User: The target is gamma-aminobutyrate transaminase POP2, mitochondrial, from Zea mays.

Target sequence: GVRGPSIDPIPICRERNIVEHVNKIAPRFQEGIKAFLGSPIVGEIRGLGLILGTEFVDNKSPNDPFPAEWGVGSIFGTECEKRGMLIRVAGDNIMLSPPLIMTPNEVEEIISKFGDALKATEERIGELKSRKN

Starting minibinder: SDLLILHMQRYVQAVFEGPGPPMTKRELRLLVIAMEIVGHFMKGDERKMKRVFRALSDDDKEEVKDQLRDFADYSPEVADELNELLDILNGL

The predicted pose of the binder on its target:
């Protein structure tokens, strides 16, 4: 920020408008994505504002990682891309970082796409487990 | 401050879009934890902030602090706040 009496109200107002917007939509975004903690393949969902990371583990246990060669994080990433949602993937961890100017309707779309991608990933894991046996 | 949210998202995007090597699994997990720590600090919830940090291994604590230093270097507008946070974490 700008110090002293020379605070520039125009830049501060634009930044505060963005911050106010994020604070307004973040609770629904956080709640909507964190509802997927009910999934058997989701171990943790953590984050702040519009940044959320997800860890995929078997049986909701950090001691039960999926086999690395299954590429569960990449499977999820591919399912997101099919639905027009780009995410960052590193191993079986993913991160959502959508635009700060996202509308409430776009928040609902991301939640829906996340859920659909997650369901598709769960089905793929079921197939992989059947082959391993 | 509320400005931390703005600069945090800019920093995270710069890390992902930058020319450096891809993040490892550990680096991504710890970046998310670091941002959670910033969030608790921003809300004034030092108790939760300290709890999250204390649960980390010594090596992971050092990585989180390195990530916060990188964030502070990237974002001079909020560096004073991030350095205040780092001072608290260094005392833990």
């Amino acid at each position: 920020g700008v110090r002293g009496p020379s605070i520039d109200p125009i830049p501060i107002c634009r930044e505060r408008n963005i911050v106010e917007h994020v604070n307004k939509i973040a609770p629904r975004f956080q709640e909507g994505i964190k509802a997927f903690l009910g999934s058997p393949i989701v171990g943790e969902i953590r984050g702040l504002g519009l940044i959320l990371g997800t860890e995929f583990v078997d049986n909701k246990s950090p001691n039960d990682p999926f086999p690395a060669e299954w590429g569960v994080g990449s499977i999820f990433g591919t399912e997101c891309e099919k639905r027009g949602m780009l995410i960052r993937v590193a191993g079986d961890n993913i991160m959502l970082s959508p635009p700060l100017i996202m509308t409430p309707n776009e928040v609902e779309e991301i939640i829906s796409k996340f859920g659909d991608a997650l369901k598709a990933t769960e089905e793929r894991i079921g197939e992989l487990k059947s082959r391993k046996n | 401050s509320d400005l931390l949210i703005l600069h945090m998202q800019r920093y995270v995007q710069a890390v992902f879009e930058g020319p450096g090597p891809p993040m490892t699994k550990r680096e991504l997990r710890l970046l998310v934890i670091a941002m959670e720590i910033v969030g608790h600090f921003m809300k004034g919830d030092e108790r939760k902030m300290k709890r999250v940090f204390r649960a980390l291994s010594d090596d992971d604590k050092e990585e989180v602090k390195d990530q916060l230093r990188d964030f502070a270097d990237y974002s001079p507008e909020v560096a004073d706040e991030l350095n205040e946070l780092l001072d608290i974490l260094n005392g833990l």

Reply: All structures and outcomes here are computed predictions, with no experimental check.

User: What do the binder changes V32Q and M42W do?

Reply: The ranking stays about level, so the start remains the working design. On helix 2, Q32 keeps valine's contacts with target R46, G53 and M95 and adds a hydrogen bond to the backbone of I94. W42 only grazes target N23 and L48. The pair gains a hydrogen bond without any net benefit.

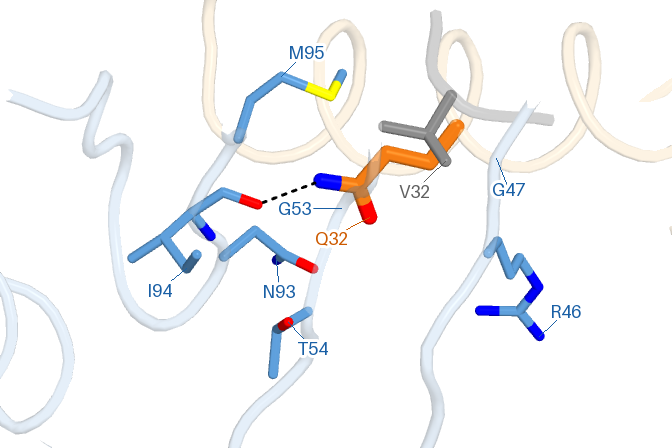
V32Q near target R46, G53, I94 and M95, with the old side chain gray, the new one orange and target residues blue. Each close-up shows one of several predicted models, with close polar atoms joined by dashes; some don't hold up in repeat predictions, and the text doesn't count them.

User: What about L28M?

Reply: It ranks better and joins the working design. Leucine on helix 2 lies against the target's strand residues A90, N93, I94 and M95. Methionine keeps these and also reaches R88 and V89, although binder L31 loosens from target M95. A longer, unbranched hydrophobic chain probably follows this surface more closely.

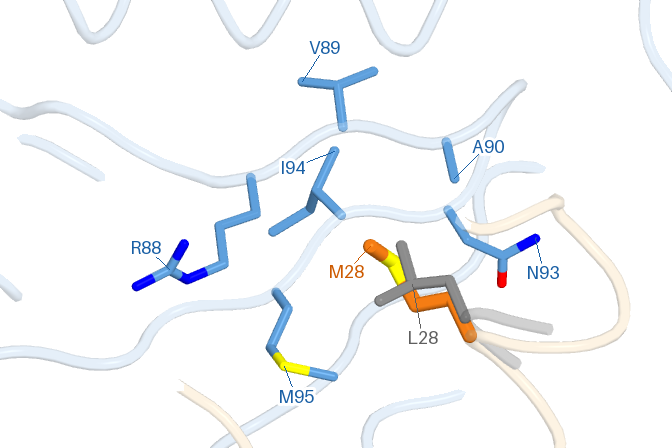
L28M beside target R88, V89, A90, N93, I94 and M95.

User: And V12Y, on helix 1?

Reply: The calculation strongly disfavors it, so V12 stays. Valine rests against target I51, whereas tyrosine hardly meets it despite its size. The likely reason is that this spot suits a compact hydrophobic group and cannot seat a large ring.

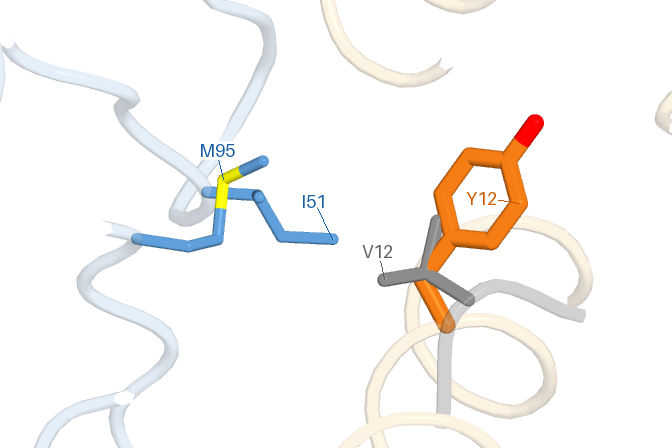
V12Y with target I51 and M95.

User: How do F16E and L31M fare together?

Reply: They rank better, and both are carried forward. On helix 1, E16 preserves phenylalanine's packing against target R88 and M95 and adds a salt bridge to R88. Binder position 31, on helix 2, goes from brushing target M95 to having no stable contact. Pairing an acid with the arginine is a plausible benefit, but this step does not separate the changes.

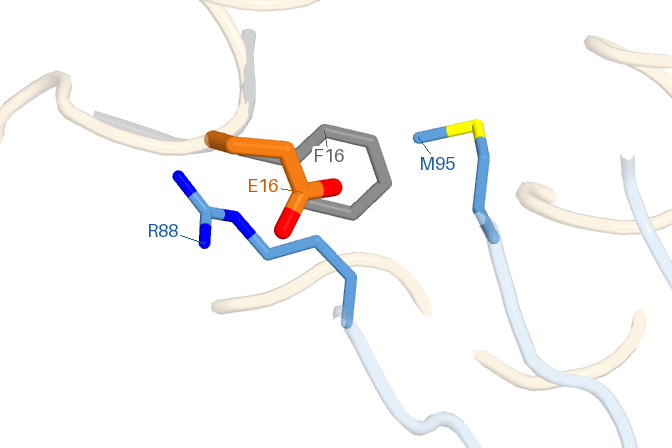
F16E with target R88 and M95.

User: What happens with M28T?

Reply: It ranks far worse, and M28 is kept. In the working design, methionine spans target R88, A90, N93, I94 and M95, while threonine reaches only A90. This short, polar side chain probably leaves much of the strand surface uncovered. A new hydrogen bond from binder E16 to target S97 does not make up for it.

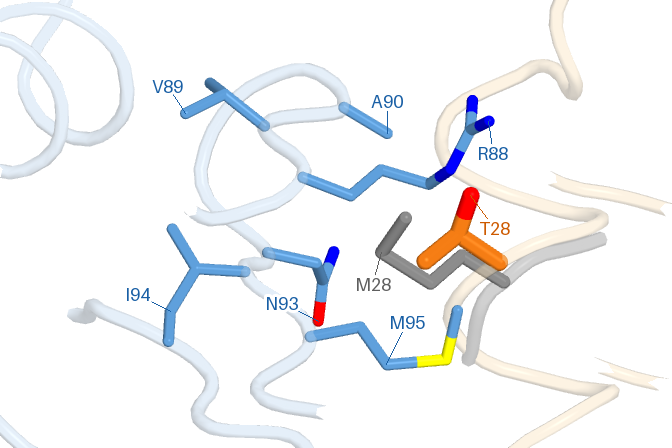
M28T facing target R88, A90, N93, I94 and M95.

User: Suppose L3Y is combined with M28Q?

Reply: That pair is strongly disfavored and is dropped. On helix 1, Y3 sits more firmly against target E15 and V19 than leucine does. Q28 holds target A90 and M95 but loses R88, N93 and I94. Glutamine is close to methionine in length, which suggests that hydrophobic character matters as well as reach, though L3Y may share the blame.

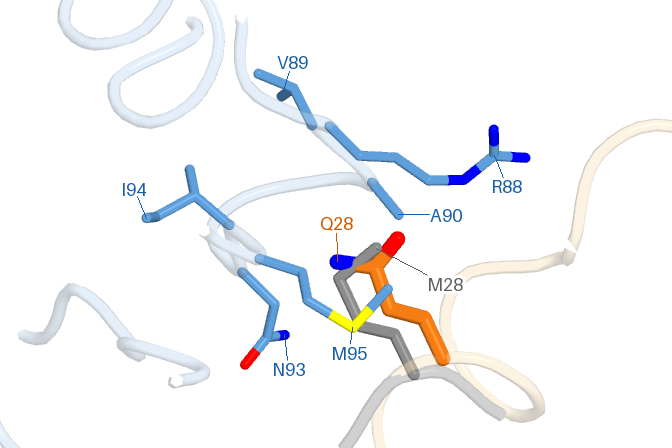
M28Q beside the target strand residues around A90 and M95.

User: What about Q9I with M28V?

Reply: The result ranks far worse, so neither is kept. On helix 1, I9 still meets target I51 and L100 but cannot make glutamine's hydrogen bond to the backbone of L50. V28, like threonine, retains only target A90, so being hydrophobic seems insufficient when the chain is short. Either loss could contribute.

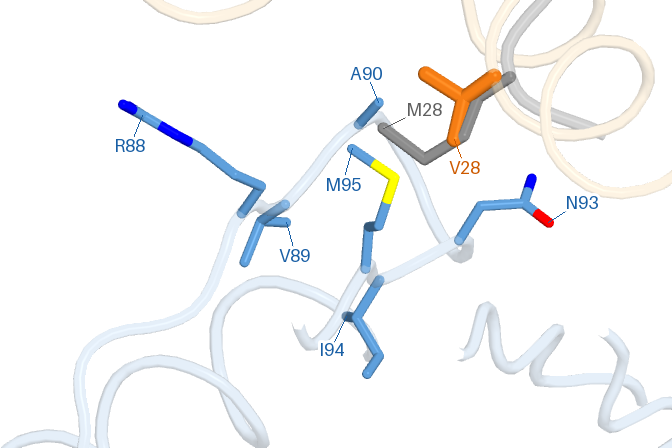
M28V with target R88, A90, N93, I94 and M95.

User: And I5L with M28Y?

Reply: The calculation strongly disfavors this step, leaving the working design as it is. Beforehand, binder I5 on helix 1 touches target L48, and M28 covers the strands around target A90. The variant has no reliably predicted placement, so its contacts cannot explain the result. Tyrosine may be too bulky for the methionine's site, but that is conjecture.

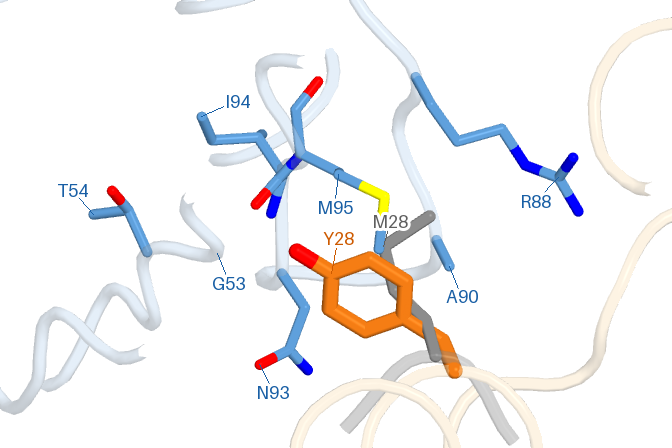
M28Y near target G53, R88, A90, N93 and M95.

User: How does the design respond to L6F and I33K?

Reply: It ranks far worse, and both changes are discarded. On helix 1, L6 contacts target E15, while F6 also spreads over I10, I18, V19 and L100. On helix 2, however, K33 replaces isoleucine's packing against target R46 with a nearby positive charge. Binder E77 also comes close to the like-charged target E15, and binder V12 and E16 lose target M95. Repulsion may outweigh the added packing, or the larger ring may itself disturb the fit.

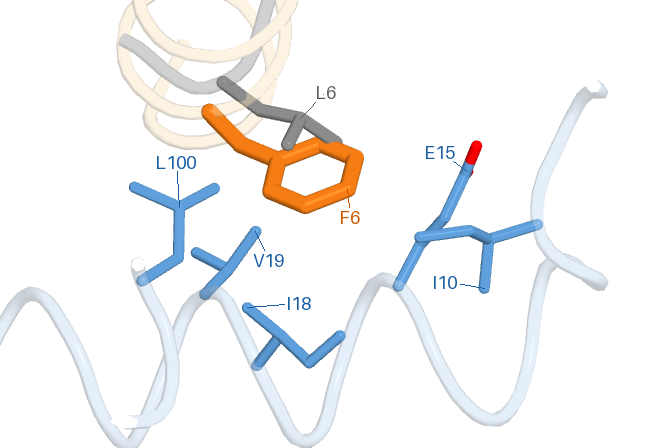
L6F among target I10, E15, I18, V19 and L100.

User: What if I5L is paired with I33D?

Reply: This combination is favored and becomes the working design. L5 lies against target L48 just as isoleucine does, while D33 trades packing for a salt bridge with target R46. Elsewhere, binder Q13 gains a hydrogen bond to the backbone of target P98, and binder E16 gains one to target S97 while losing its salt bridge to R88. Charge matching at R46 would fit both the aspartate and lysine results, although neither change appears alone.

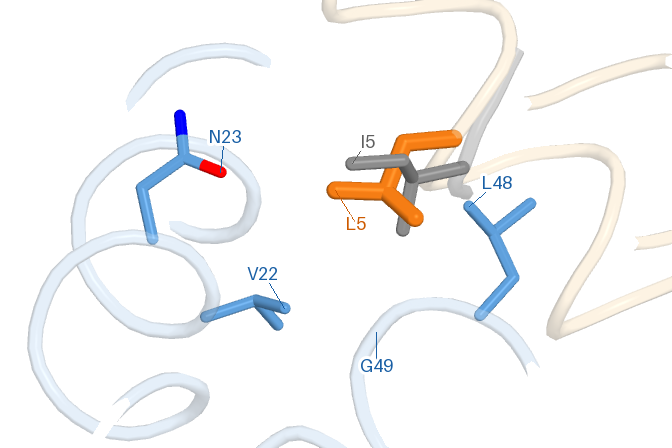
I5L near target V22, N23, L48 and G49.

User: What does M42A do?

Reply: It ranks better, so A42 is adopted. Neither side chain has a lasting target contact from this position on helix 2, so local contacts do not explain the gain. Elsewhere, binder D2 forms a hydrogen bond with target N23 and binder Q13 settles against target L100, which may reflect a small shift in how the binder sits.

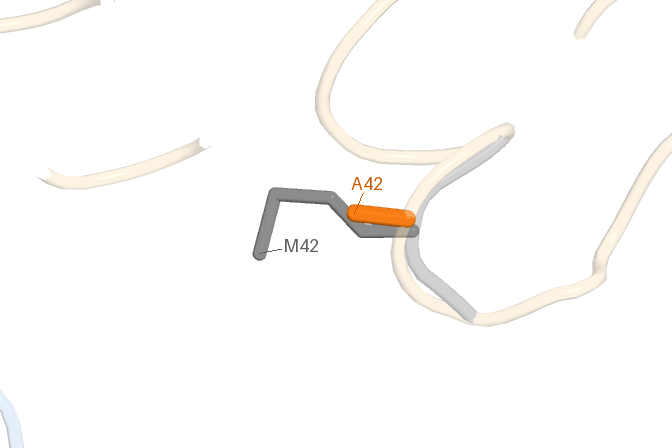
M42A, with no target residue near enough to be drawn.

User: And K25S together with D80P?

Reply: The calculation has no real preference, and the working design stands. On helix 2, K25 leans on target A90 and N93. Serine stays against A90 and hydrogen bonds to its backbone and to N93. Binder position 80, on helix 5, has no persistent target contact either way. The new bonds may be offset by other effects, such as binder Q13 slipping off target L100 or proline straining its helix.

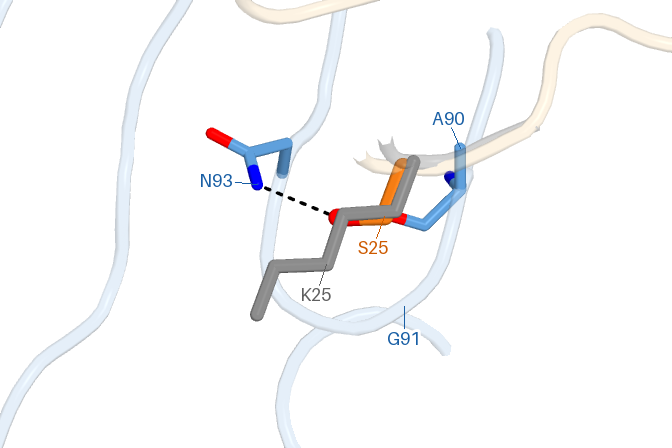
K25S beside target A90, G91 and N93.

User: How does E36A compare?

Reply: It ranks far worse, so E36 remains. This helix 2 glutamate both lies along target R46 and forms a salt bridge with it, and alanine does neither. Helix 1 also loses the salt bridge from binder R10 to target E15 and the hydrogen bonds from binder Q9 and Q13 to the backbone at target L50 and S97. The glutamate therefore seems to help position the whole binder.

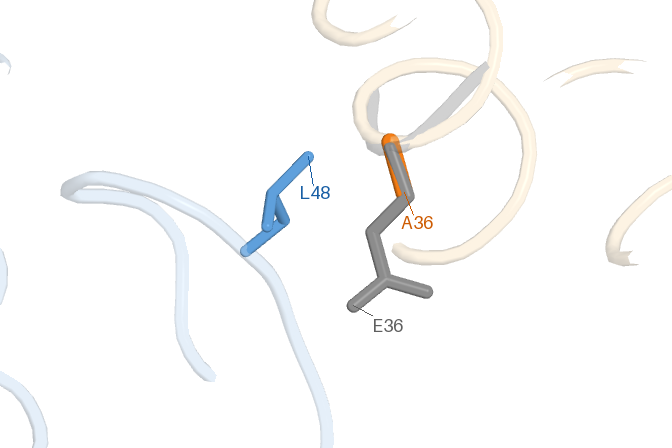
E36A near target L48, with the old binder laid onto the new pose.

User: What about E16D?

Reply: The ranking is essentially unchanged, and E16 is retained. Glutamate contacts target R88 and M95, with a backbone hydrogen bond to R88 and a hydrogen bond to S97. The shorter aspartate gives up those bonds and M95, but stays against R88 and forms a salt bridge with it. The two acids appear to offer comparable ways of engaging this patch.

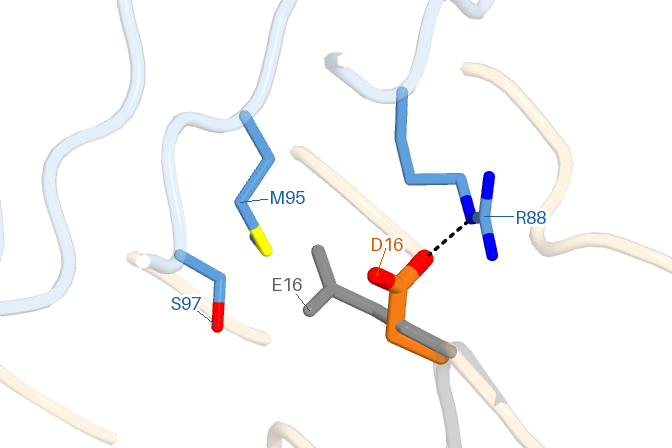
E16D with target R88, M95 and S97.

User: What comes of Q9M and Q67I?

Reply: The calculation favors them, and both enter the working design. M9 gives up glutamine's hydrogen bond to the backbone of target L50, but keeps G49, I51 and L100 and adds packing against V22 and L50. Binder position 67, on helix 4, has no stable target contact before or after. A long, flexible hydrophobic chain may repay the lost bond where the shorter isoleucine adds no contacts, though a contribution from Q67I cannot be excluded.

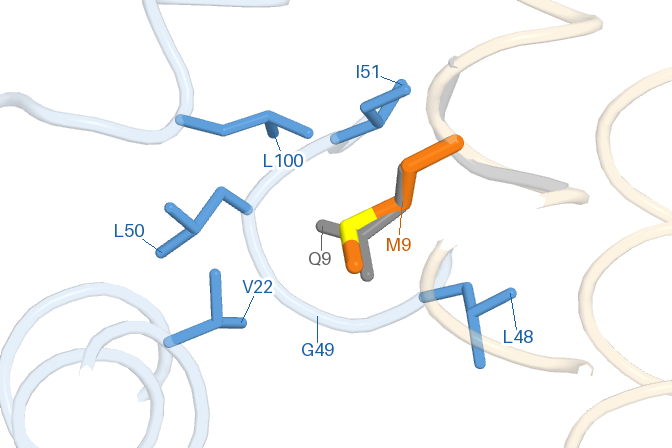
Q9M among target V22, G49, L50, I51 and L100.

User: How about M31G with E36K?

Reply: Together they rank far worse and are set aside. K36 replaces the salt bridge to target R46 with a like charge close by, which probably repels it. G31 loses methionine's faint contact with target M95 and may also destabilize helix 2, while binder M35 comes away from target L48. The cost cannot be divided between the changes.

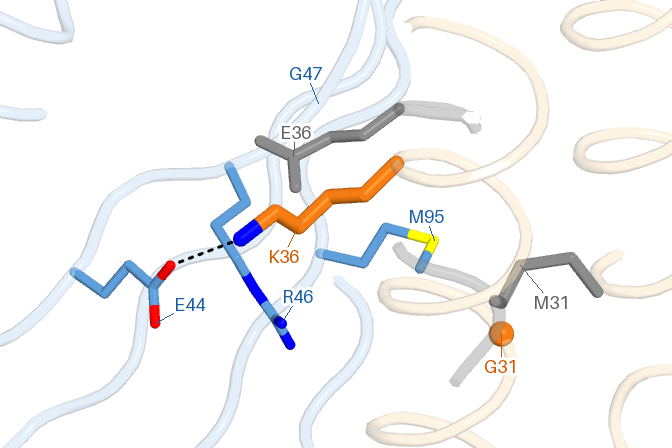
E36K and M31G with target E44, R46, G47 and M95.

User: And M31I with E36F?

Reply: This pair is strongly disfavored, so M31 and E36 stay. Binder I31 only skims target M95, much as methionine does. F36 lies against target R46, G47 and L48 but cannot form a salt bridge. Taken with the alanine and lysine results, this suggests that position 36 needs its negative charge and that wider packing is no substitute.

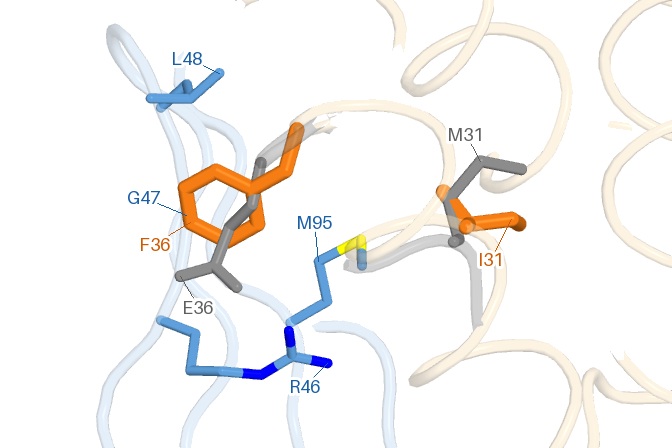
E36F and M31I with target R46, G47, L48 and M95.

User: Which design ranks best overall?

Reply: The one carrying I5L, Q9M, F16E, L28M, L31M, I33D, M42A and Q67I. It ranks far better than the start, and its interface is predicted with confidence.

Final sequence: SDLLLLHMMRYVQAVEEGPGPPMTKREMRLMVDAMEIVGHFAKGDERKMKRVFRALSDDDKEEVKDILRDFADYSPEVADELNELLDILNGL

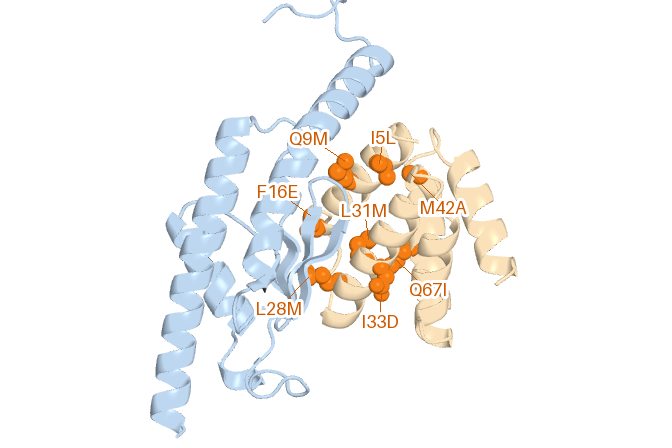
The final complex, with the target pale blue, the binder pale orange and side chains that differ from the start as orange spheres.

User: What does this target want from a binder?

Reply: The predictions favor hydrophobic packing from helices 1 and 2, with acids facing the target's arginines. On helix 2, they favor methionine at 28, spread over the strands around target A90 and M95, and glutamate at 36, paired with target R46. Single changes support both choices. Aspartate at 33 also pairs with R46, though its support comes from a combined step.

On helix 1, the favored pattern is a compact valine at 12 against target I51 and, less certainly, methionine at 9 between target V22, I51 and L100, with either acid at 16 beside target R88. Binder L5, M8 and M35 cover target L48, and binder R10 pairs with target E15.

The predictions argue against short, polar or aromatic replacements at 28, tyrosine at 12, removing the acid at 36, and lysine near target R46. Extra contacts or hydrogen bonds do not by themselves earn a better ranking, particularly when the fit at 28 or the charge match with R46 is given up.